Biochemist: Which surface of the target, (S)-2-hydroxypropylphosphonic acid epoxidase, does this 64-residue minibinder cover?

Target sequence: MSESNQIGNKIKILRESKKLTVEELADRTSVNSQLIENIENGDVFPSLSPLMKISNVLGVRLGTFLDDNLSTKPILIKKGKSNKVMYFSGDEKNNNGSALDFYSLGAGKNDRHMEPFIIDVHTEDADFDLSSHEGEEFIYVLEGAVEIKYGKDTYIVNAEDSIYYDSIVPHHLHSFNNEKSKILAVIYSPFD

Starting binder: RRELIRRIAEDAVRHGYGPLTLPEFARLVALEYGFRSAQELKDFLRENADDYAQALREALRALI

The predicted pose of the binder on its target:
């Protein structure tokens, strides 16, 4: 069976579990109902845009349609066994120039709402742009310290301390005193 | 070219799919940006690996 058949089956199952007709899903997503039918039947491989709209209405992550792993078991990651967030085709070298190295602790969990990371925080230049996005971020400092710009305020968070904030407020986390640090970050991003 | 690579990296990070090595995600991205196949997309990103790695770092950086 084709990859489009696998995605279409997952969409159909989720739509029916929410007791929505194809027409009702089409109305809520603004995606043509014939296109939804064709996707569900495996006749058309969906492009990213309509798939994003469908995932948002169905209340699941886009990855839910793409992951074949249906395990409901907990994800256990041993010390030192977390996977660095992979750079496509280049996992062997990119060890320089990055201020942050992200290690996912949630990869493999279906339907996850939290993105837990271990992050190695390296030094970087002081000229940075603030970020803003929907959601929440919880930061616990494992080693060293970080400085966080949050709106117009600045916070220093030391090892064994934590900070929790709305990520829509412009923010930027970076090293403090040109020292490397390590943090646990849990990022919640609501569905787009 | 760099704009395309940046958009691909942002899609990978924003939607929480991990790397573009997942077959279905690679196919969706290839379709969205006019590649003929997931393999053509992978070859393109491999040929532009430094730019793609940088774009991924920038997209991840923007999370925090």
């Amino acid at each position: 069976m084709s990859e489009s058949n696998q995605i279409g089956n997952k969409i159909k199952i989720l739509r029916e579990s929410k007791k929505l007709t194809v027409e009702e899903l089409a109305d809520r997503t603004s995606v043509n109902s014939q296109l939804i039918e064709n996707i569900e039947n495996g006749d058309v491989f969906p492009s990213l845009s309509p798939l994003m709209k469908i995932s948002n209405v169905l209340g699941v992550r886009l990855g839910t349609f793409l992951d074949d792993n249906l395990s409901t078991k907990p994800i256990l990651i041993k010390k030192g066994k977390s996977n660095k967030v992979m750079y496509f085709s280049g996992d062997e070298k990119n060890n320089n120039g990055s201020a942050l190295d992200f290690y996912s602790l949630g990869a493999g969990k279906n339907d996850r709402h939290m993105e837990p990371f271990i992050i190695d925080v390296h030094t970087e230049d002081a000229d940075f742009d603030l970020s803003s996005h929907e959601g929440e971020e919880f930061i616990y400092v494992l080693e060293g310290a970080v400085e966080i710009k949050y709106g117009k305020d600045t916070y220093i968070v030391n090892a064994e301390d934590s900070i929790y904030y709305d990520s829509i407020v412009p923010h930027h986390l970076h090293s403090f005193n040109n020292e490397k640090s390590k943090i646990l970050a849990v990022i919640y991003s609501p569905f787009d | 070219r760099r704009e395309l690579i940046r958009r691909i990296a942002e899609d990978a990070v924003r939607h929480g799919y991990g790397p573009l090595t997942l077959p279905e995600f690679a196919r969706l991205v290839a379709l969205e940006y006019g590649f003929r196949s997931a393999q053509e997309l992978k070859d393109f990103l491999r040929e532009n690996a430094d730019d793609y790695a940088q774009a991924l770092r920038e997209a991840l950086r923007a999370l925090i």

Structural biologist: Binder helices 1 and 2 cover a largely hydrophobic patch around target F45, L48, L62 and L66. Helix 3 and the tail reach the strands carrying target F102, H172 and I187. All structures and outcomes here are computed, with nothing measured in a lab.

Biochemist: Call the best design so far the baseline. Binder loop residue G16 grazes target R61, R112 and E115, while in helix 3, L56 brushes target M86 and R57 rests on target S98. After G16→H + L56→D + R57→Q, does predicted binding go down?

Structural biologist: Yes, sharply, and no reliable pose emerges. Losing a flexible glycine or putting a charge in place of leucine could disturb the fold, but the effects can't be separated.

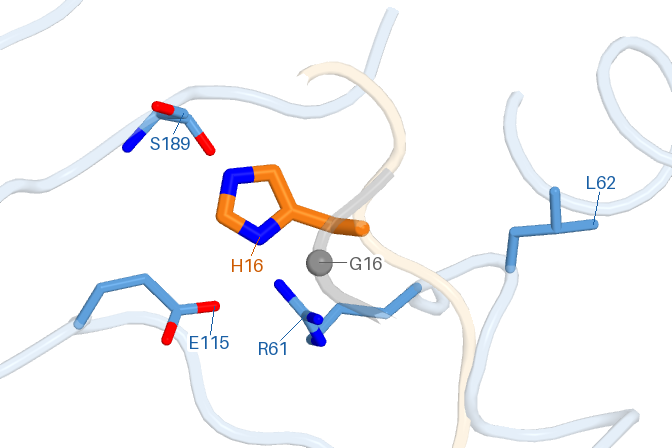
G16→H, overlaid on the baseline pose near target R61 and E115, with the old side chain gray, the new one orange and target residues blue. Dashes in these pictures mark polar contacts in a single prediction; the text goes by what most predictions agree on, which may be fewer bonds.

Biochemist: Would R57→L alone, replacing the arginine against target S98, loosen the modelled grip?

Structural biologist: Yes, the predicted grip loosens, and the binder's placement becomes uncertain. Leucine may be a poor neighbour for that polar target loop.

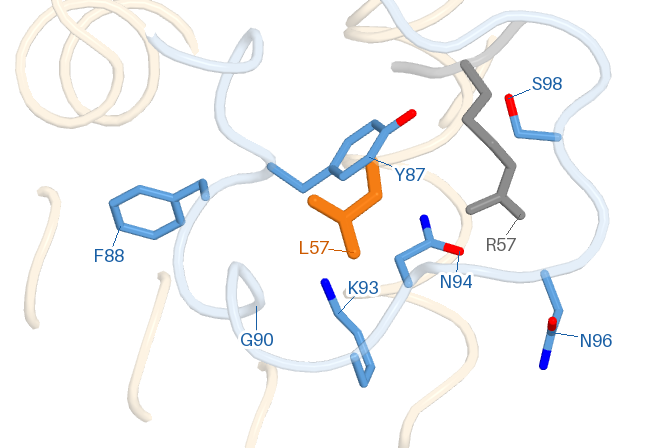
R57→L, overlaid on the baseline pose near target N96 and S98.

Biochemist: In helix 2, binder E32 hydrogen-bonds to the backbone of target L48. In helix 3, A49 skims target S89, and binder R61 forms a salt bridge with target E124 and hydrogen bonds with target H172 and L173. What is the net effect of E32→F + A49→L + R61→M?

Structural biologist: A large loss in predicted binding, with no dependable pose. Phenylalanine and methionine cannot reproduce those polar links, which is a plausible cause.

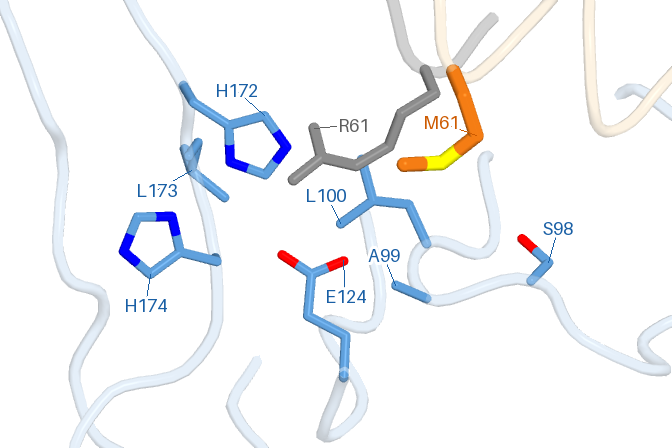
R61→M beside target L100, E124 and H172.

Biochemist: Binder H15, in helix 1, lies against target M52 and L62. Is H15→V expected to enhance affinity, reduce it or be neutral?

Structural biologist: About neutral in the prediction, so it isn't kept. Valine retains target L62, and binder R14 picks up target M52. Binder Y17 gains hydrogen bonds to target R112 and E115, while binder L28 loses target L66. These shifts may cancel out.

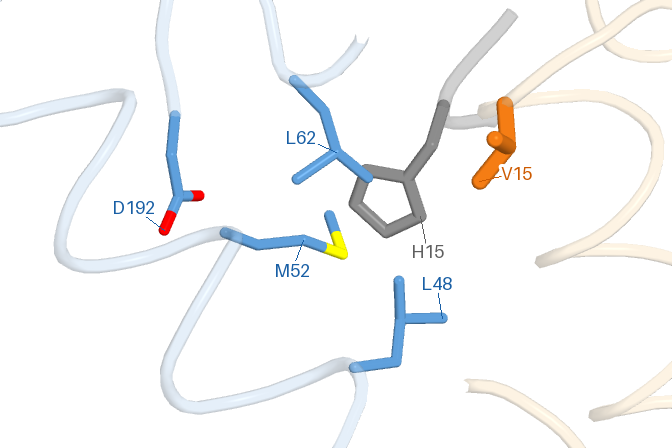
H15→V near target M52 and L62.

Biochemist: The binder's terminal I64 nestles against target F102, I139 and L173, sharing a backbone hydrogen bond with the last. Does predicted binding fall after I64→P?

Structural biologist: Yes, steeply, leaving no trustworthy pose. Proline lacks both a backbone NH and isoleucine's reach, so hydrogen bonding and packing could both suffer.

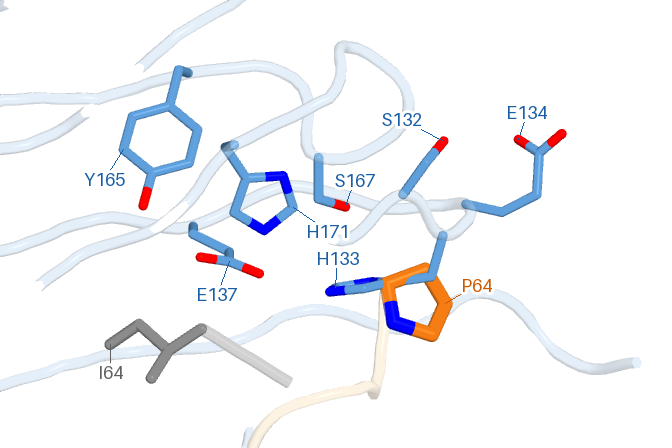
I64→P, overlaid on the baseline pose near target H133 and H171.

Biochemist: Binder loop residue T21 has no steady partner. In helix 2, R27 pairs with target E3 and leans on target F45, while E32 holds target L48. Would T21→N + R27→F + E32→I lose grip?

Structural biologist: Yes, its predicted grip is looser and its pose unresolved. Although the patch is largely hydrophobic, its polar groups may need the partners this removes.

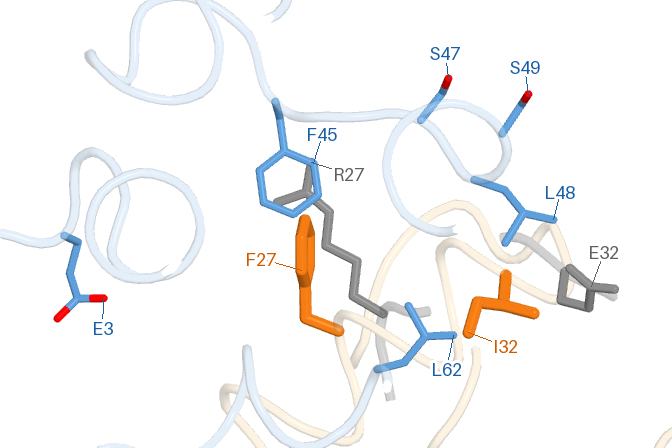
R27→F + E32→I near target E3, F45 and L48.

Biochemist: Also in helix 2, E24 sits near the like charge of target D68, and F25 touches target L66. What is the net effect of E24→W + F25→R + R27→F?

Structural biologist: A net loss in computed binding, with no clear placement. Any relief of repulsion may be outweighed by putting a charge against target L66 and losing the salt bridge to target E3.

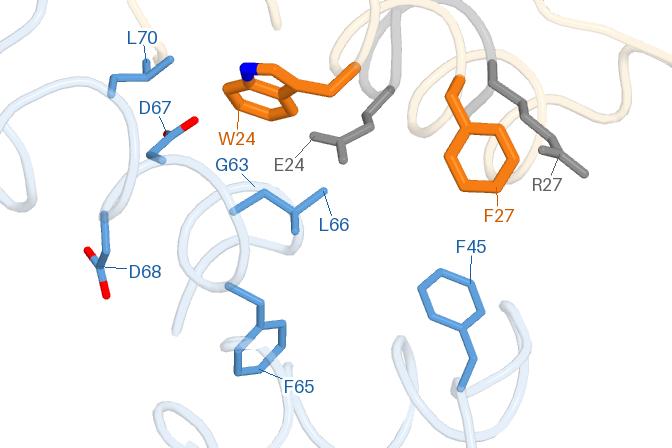
E24→W + R27→F near target F45, L66 and D68.

Biochemist: Binder D11, in helix 1, touches target L48, and A53, in helix 3, has no stable contact. How would you categorise D11→E + A53→L + R61→M, which also replaces the arginine paired with target E124?

Structural biologist: As strongly reducing predicted affinity, without a reliable pose. Both combinations containing R61→M fare very badly, which casts suspicion on that change without isolating it.

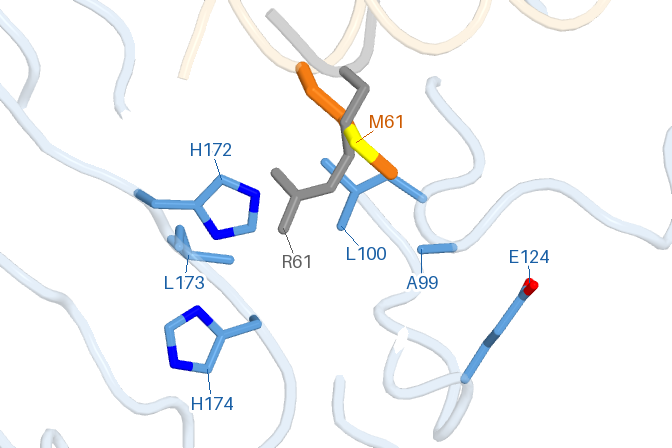
R61→M near target E124, H172 and L173.

Biochemist: R27→V + A53→R + I64→H alters that same free alanine, the partner of target E3, and the tail against target F102. Does predicted binding drop?

Structural biologist: Yes, greatly, and the new contacts can't be assigned. Polar histidine may suit the tail's hydrophobic pocket poorly, though the lost salt bridge could also contribute.

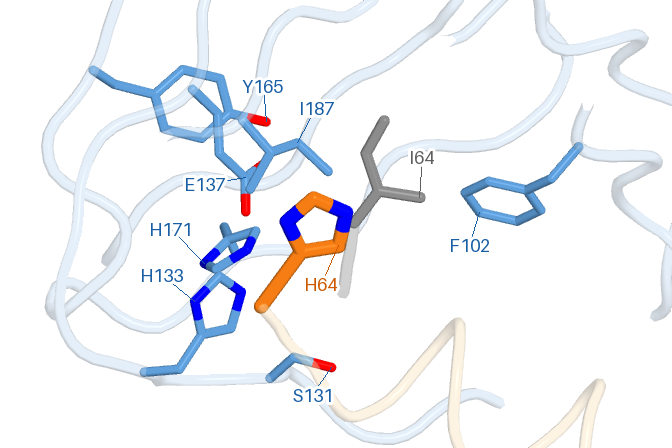
I64→H, overlaid on the baseline pose near target F102, H133 and I187.

Biochemist: Binder loop residue L22 has no lasting contact, R57 meets target S98, and L60, in helix 3, sits on target V85 and F102. Would L22→F + R57→K + L60→V weaken the hold?

Structural biologist: Yes, the modelled hold weakens, and the pose is doubtful. Lysine preserves the charge, but valine may be too short to reach the strands, and it favors helices less than leucine does.

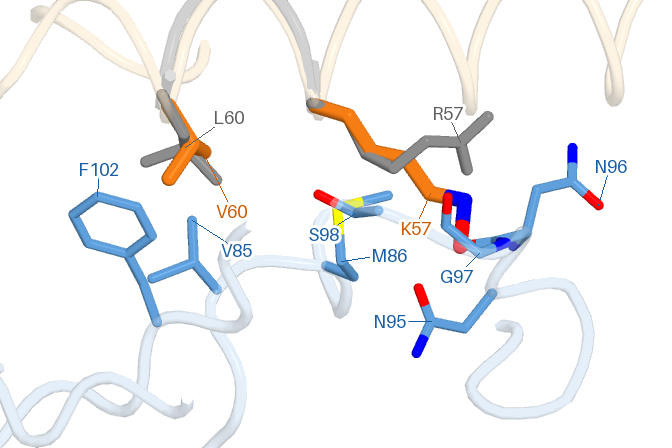
R57→K + L60→V near target V85, S98 and F102.

Biochemist: What is the net effect of H15→D, at the histidine against target M52 and L62?

Structural biologist: Essentially none on predicted binding, so the baseline stands. Aspartate only grazes target R61 and R112, and binder L45 loses target F88. With valine also tolerated, the histidine's packing seems dispensable here.

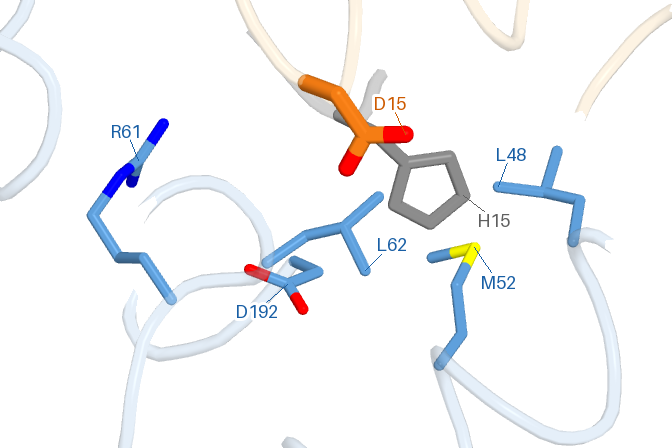
H15→D near target M52, R61 and L62.

Biochemist: Binder G16 skims target R112, E24 lies near target D68, and R57 touches target S98. How do you class G16→R + E24→Y + R57→L?

Structural biologist: Affinity-reducing in the prediction, with no settled pose. R57→L is unfavorable by itself, so this says little about its companions.

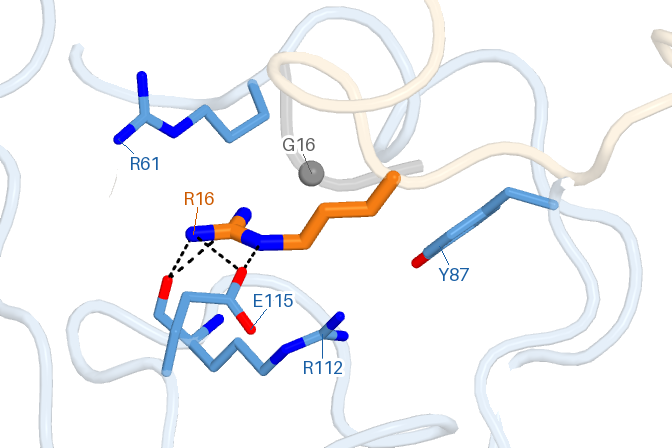
G16→R near target R61, R112 and E115.

Biochemist: Binder loop residue L20 brushes target F88. In helix 3, Y52 rests on that same ring, and the backbone of A62 hydrogen-bonds to target S131. Does predicted binding decline with L20→V + Y52→F + A62→Q?

Structural biologist: Yes, it declines. No convincing pose results, and the earlier contacts don't explain why.

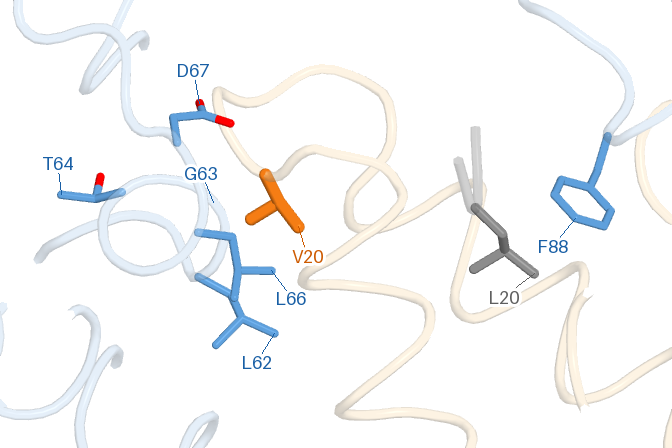
L20→V, overlaid on the baseline pose near target L66 and F88.

Biochemist: Binder E24 neighbours target D68, L45 in helix 3 touches target F88, and R61 pairs with target E124. Would E24→Q + L45→P + R61→L lose grip?

Structural biologist: Yes, the computed grip slackens, and the placement is uncertain. Proline may disrupt the helix, and leucine cannot form arginine's polar links. The starting design remains the baseline.

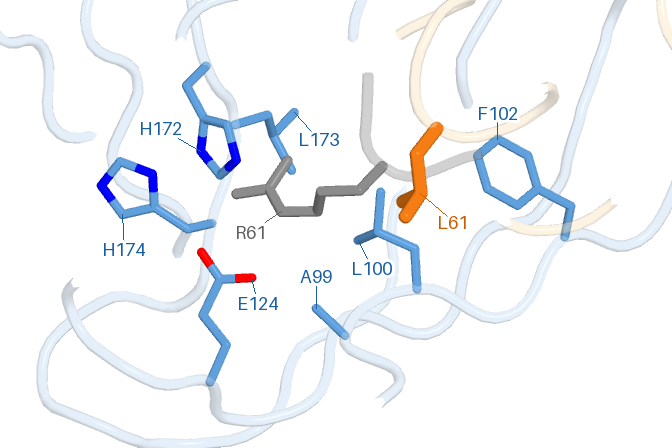
R61→L near target L100, E124 and H172.

Biochemist: Binder G18, in the loop after helix 1, has no steady target contact. What is the net effect of G18→N?

Structural biologist: A large gain in predicted binding, making this the new baseline. The asparagine has no steady contact either, but binder Y17 now rests on target L66 and hydrogen-bonds to the backbones of target G63 and N110. Binder L45 and Y52 leave target F88. The benefit looks indirect, perhaps through a loop shape that presents Y17 better.

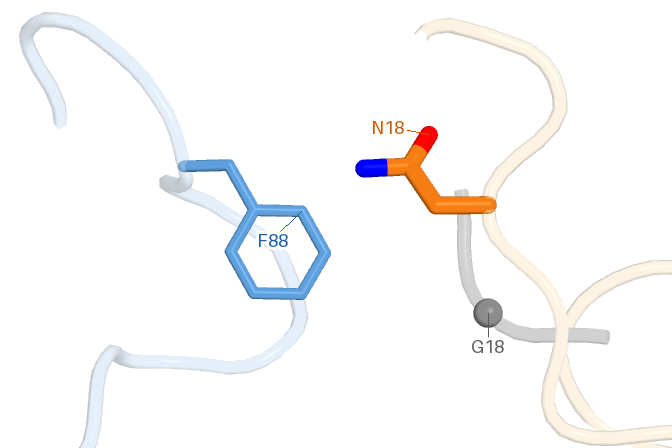
G18→N with target F88.

Biochemist: Binder N18 and A49 have no regular partners, while L28, in helix 2, contacts target F45, P46, L48 and L51. How would you categorise N18→H + L28→A + A49→P?

Structural biologist: Roughly neutral for predicted affinity, and not carried forward. Histidine meets target Y87, proline finds no partner, and alanine keeps only a backbone hydrogen bond to target L48. Binder R14 gains target D192, and binder Y17 trades packing on target L66 for L62 and G63. Those gains may offset the lost leucine.

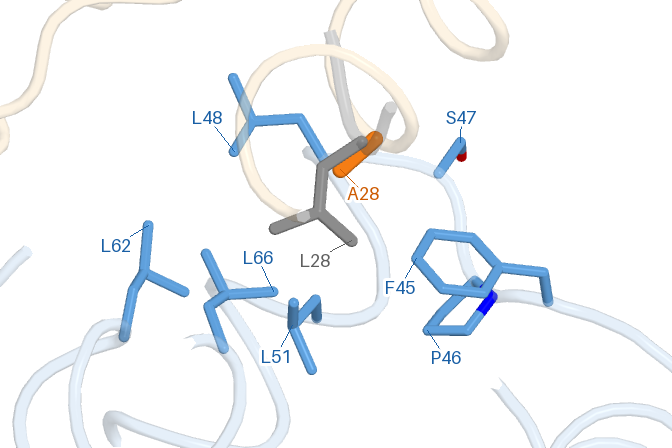
L28→A near target F45, L48 and L51.

Biochemist: Binder Y17 touches target L66 and N110 and hydrogen-bonds to the target backbone. After Y17→M, does predicted binding go down?

Structural biologist: No, it goes up, and this becomes the baseline. Methionine lies against target L62, L66 and N110. Binder R14 gains target R61 and D192, and binder L22 reaches target D68. A flexible hydrophobic chain may be worth more here than tyrosine's hydrogen bonds.

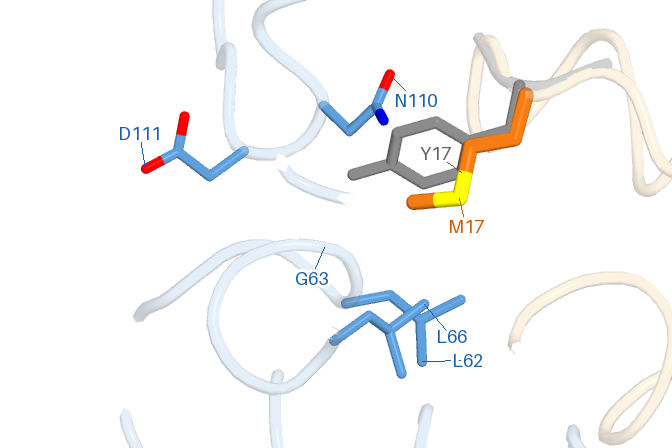
Y17→M near target L62, L66 and N110.

Biochemist: Binder M17 has those contacts, and E24 now touches target I7, L66 and D67, hydrogen-bonding with acidic D67 and D68 despite their like charge. Binder L28 spans the patch from target F45 to L66. Would M17→L + E24→L + L28→A lose grip?

Structural biologist: No, its predicted grip tightens, and the changes are kept. Binder L17 meets target L62, G63 and N110, and binder L24 meets target E3, F45, L66 and D68. Binder A28 and F25 both lie against target L48 and L66. Removing the acid may ease repulsion, and alanine may make room for binder F25, but no single change can take the credit.

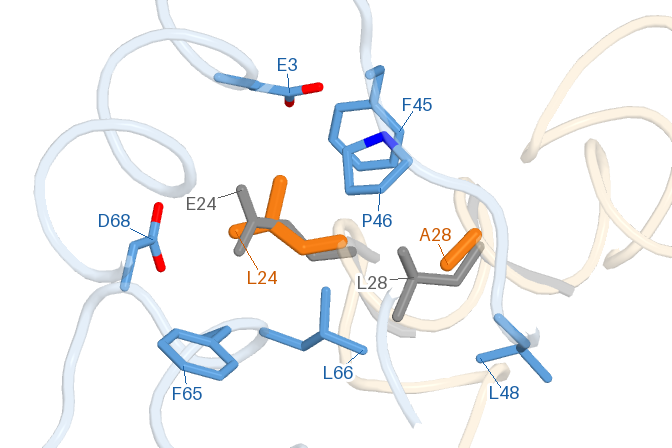
E24→L + L28→A near target F45, L48, L66 and D68.

Biochemist: Which design is best overall?

Structural biologist: The one carrying Y17→L + G18→N + E24→L + L28→A, predicted to bind far better than the start, with a confidently modelled interface.

Final binder: RRELIRRIAEDAVRHGLNPLTLPLFARAVALEYGFRSAQELKDFLRENADDYAQALREALRALI

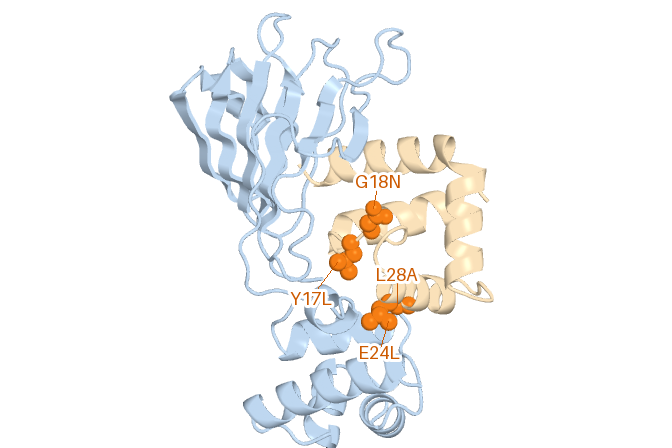
The final complex, with the target pale blue, the binder pale orange and side chains that differ from the start as orange spheres.

Biochemist: So what does this target want from a binder?

Structural biologist: On the patch around target F45, L48, L62 and L66, the predictions favor hydrophobic side chains at binder positions 17, 24 and 25, with a small alanine accommodated at 28. They prefer asparagine to glycine at 18, apparently for loop shape, and tolerate valine or aspartate at 15. Binder R27 and E32 supply polar partners for target E3 and S47 to S49.

At the strands, they favor keeping binder L60 and I64 against target F102, arginine at 57, and binder R61 paired with target E124. Avoid proline at 64 and leucine at 57, each unfavorable alone. On the weaker evidence of combined changes, also avoid an acid at 24 beside target D67 and D68, and hydrophobic replacements for the binder's charged R27, E32 and R61.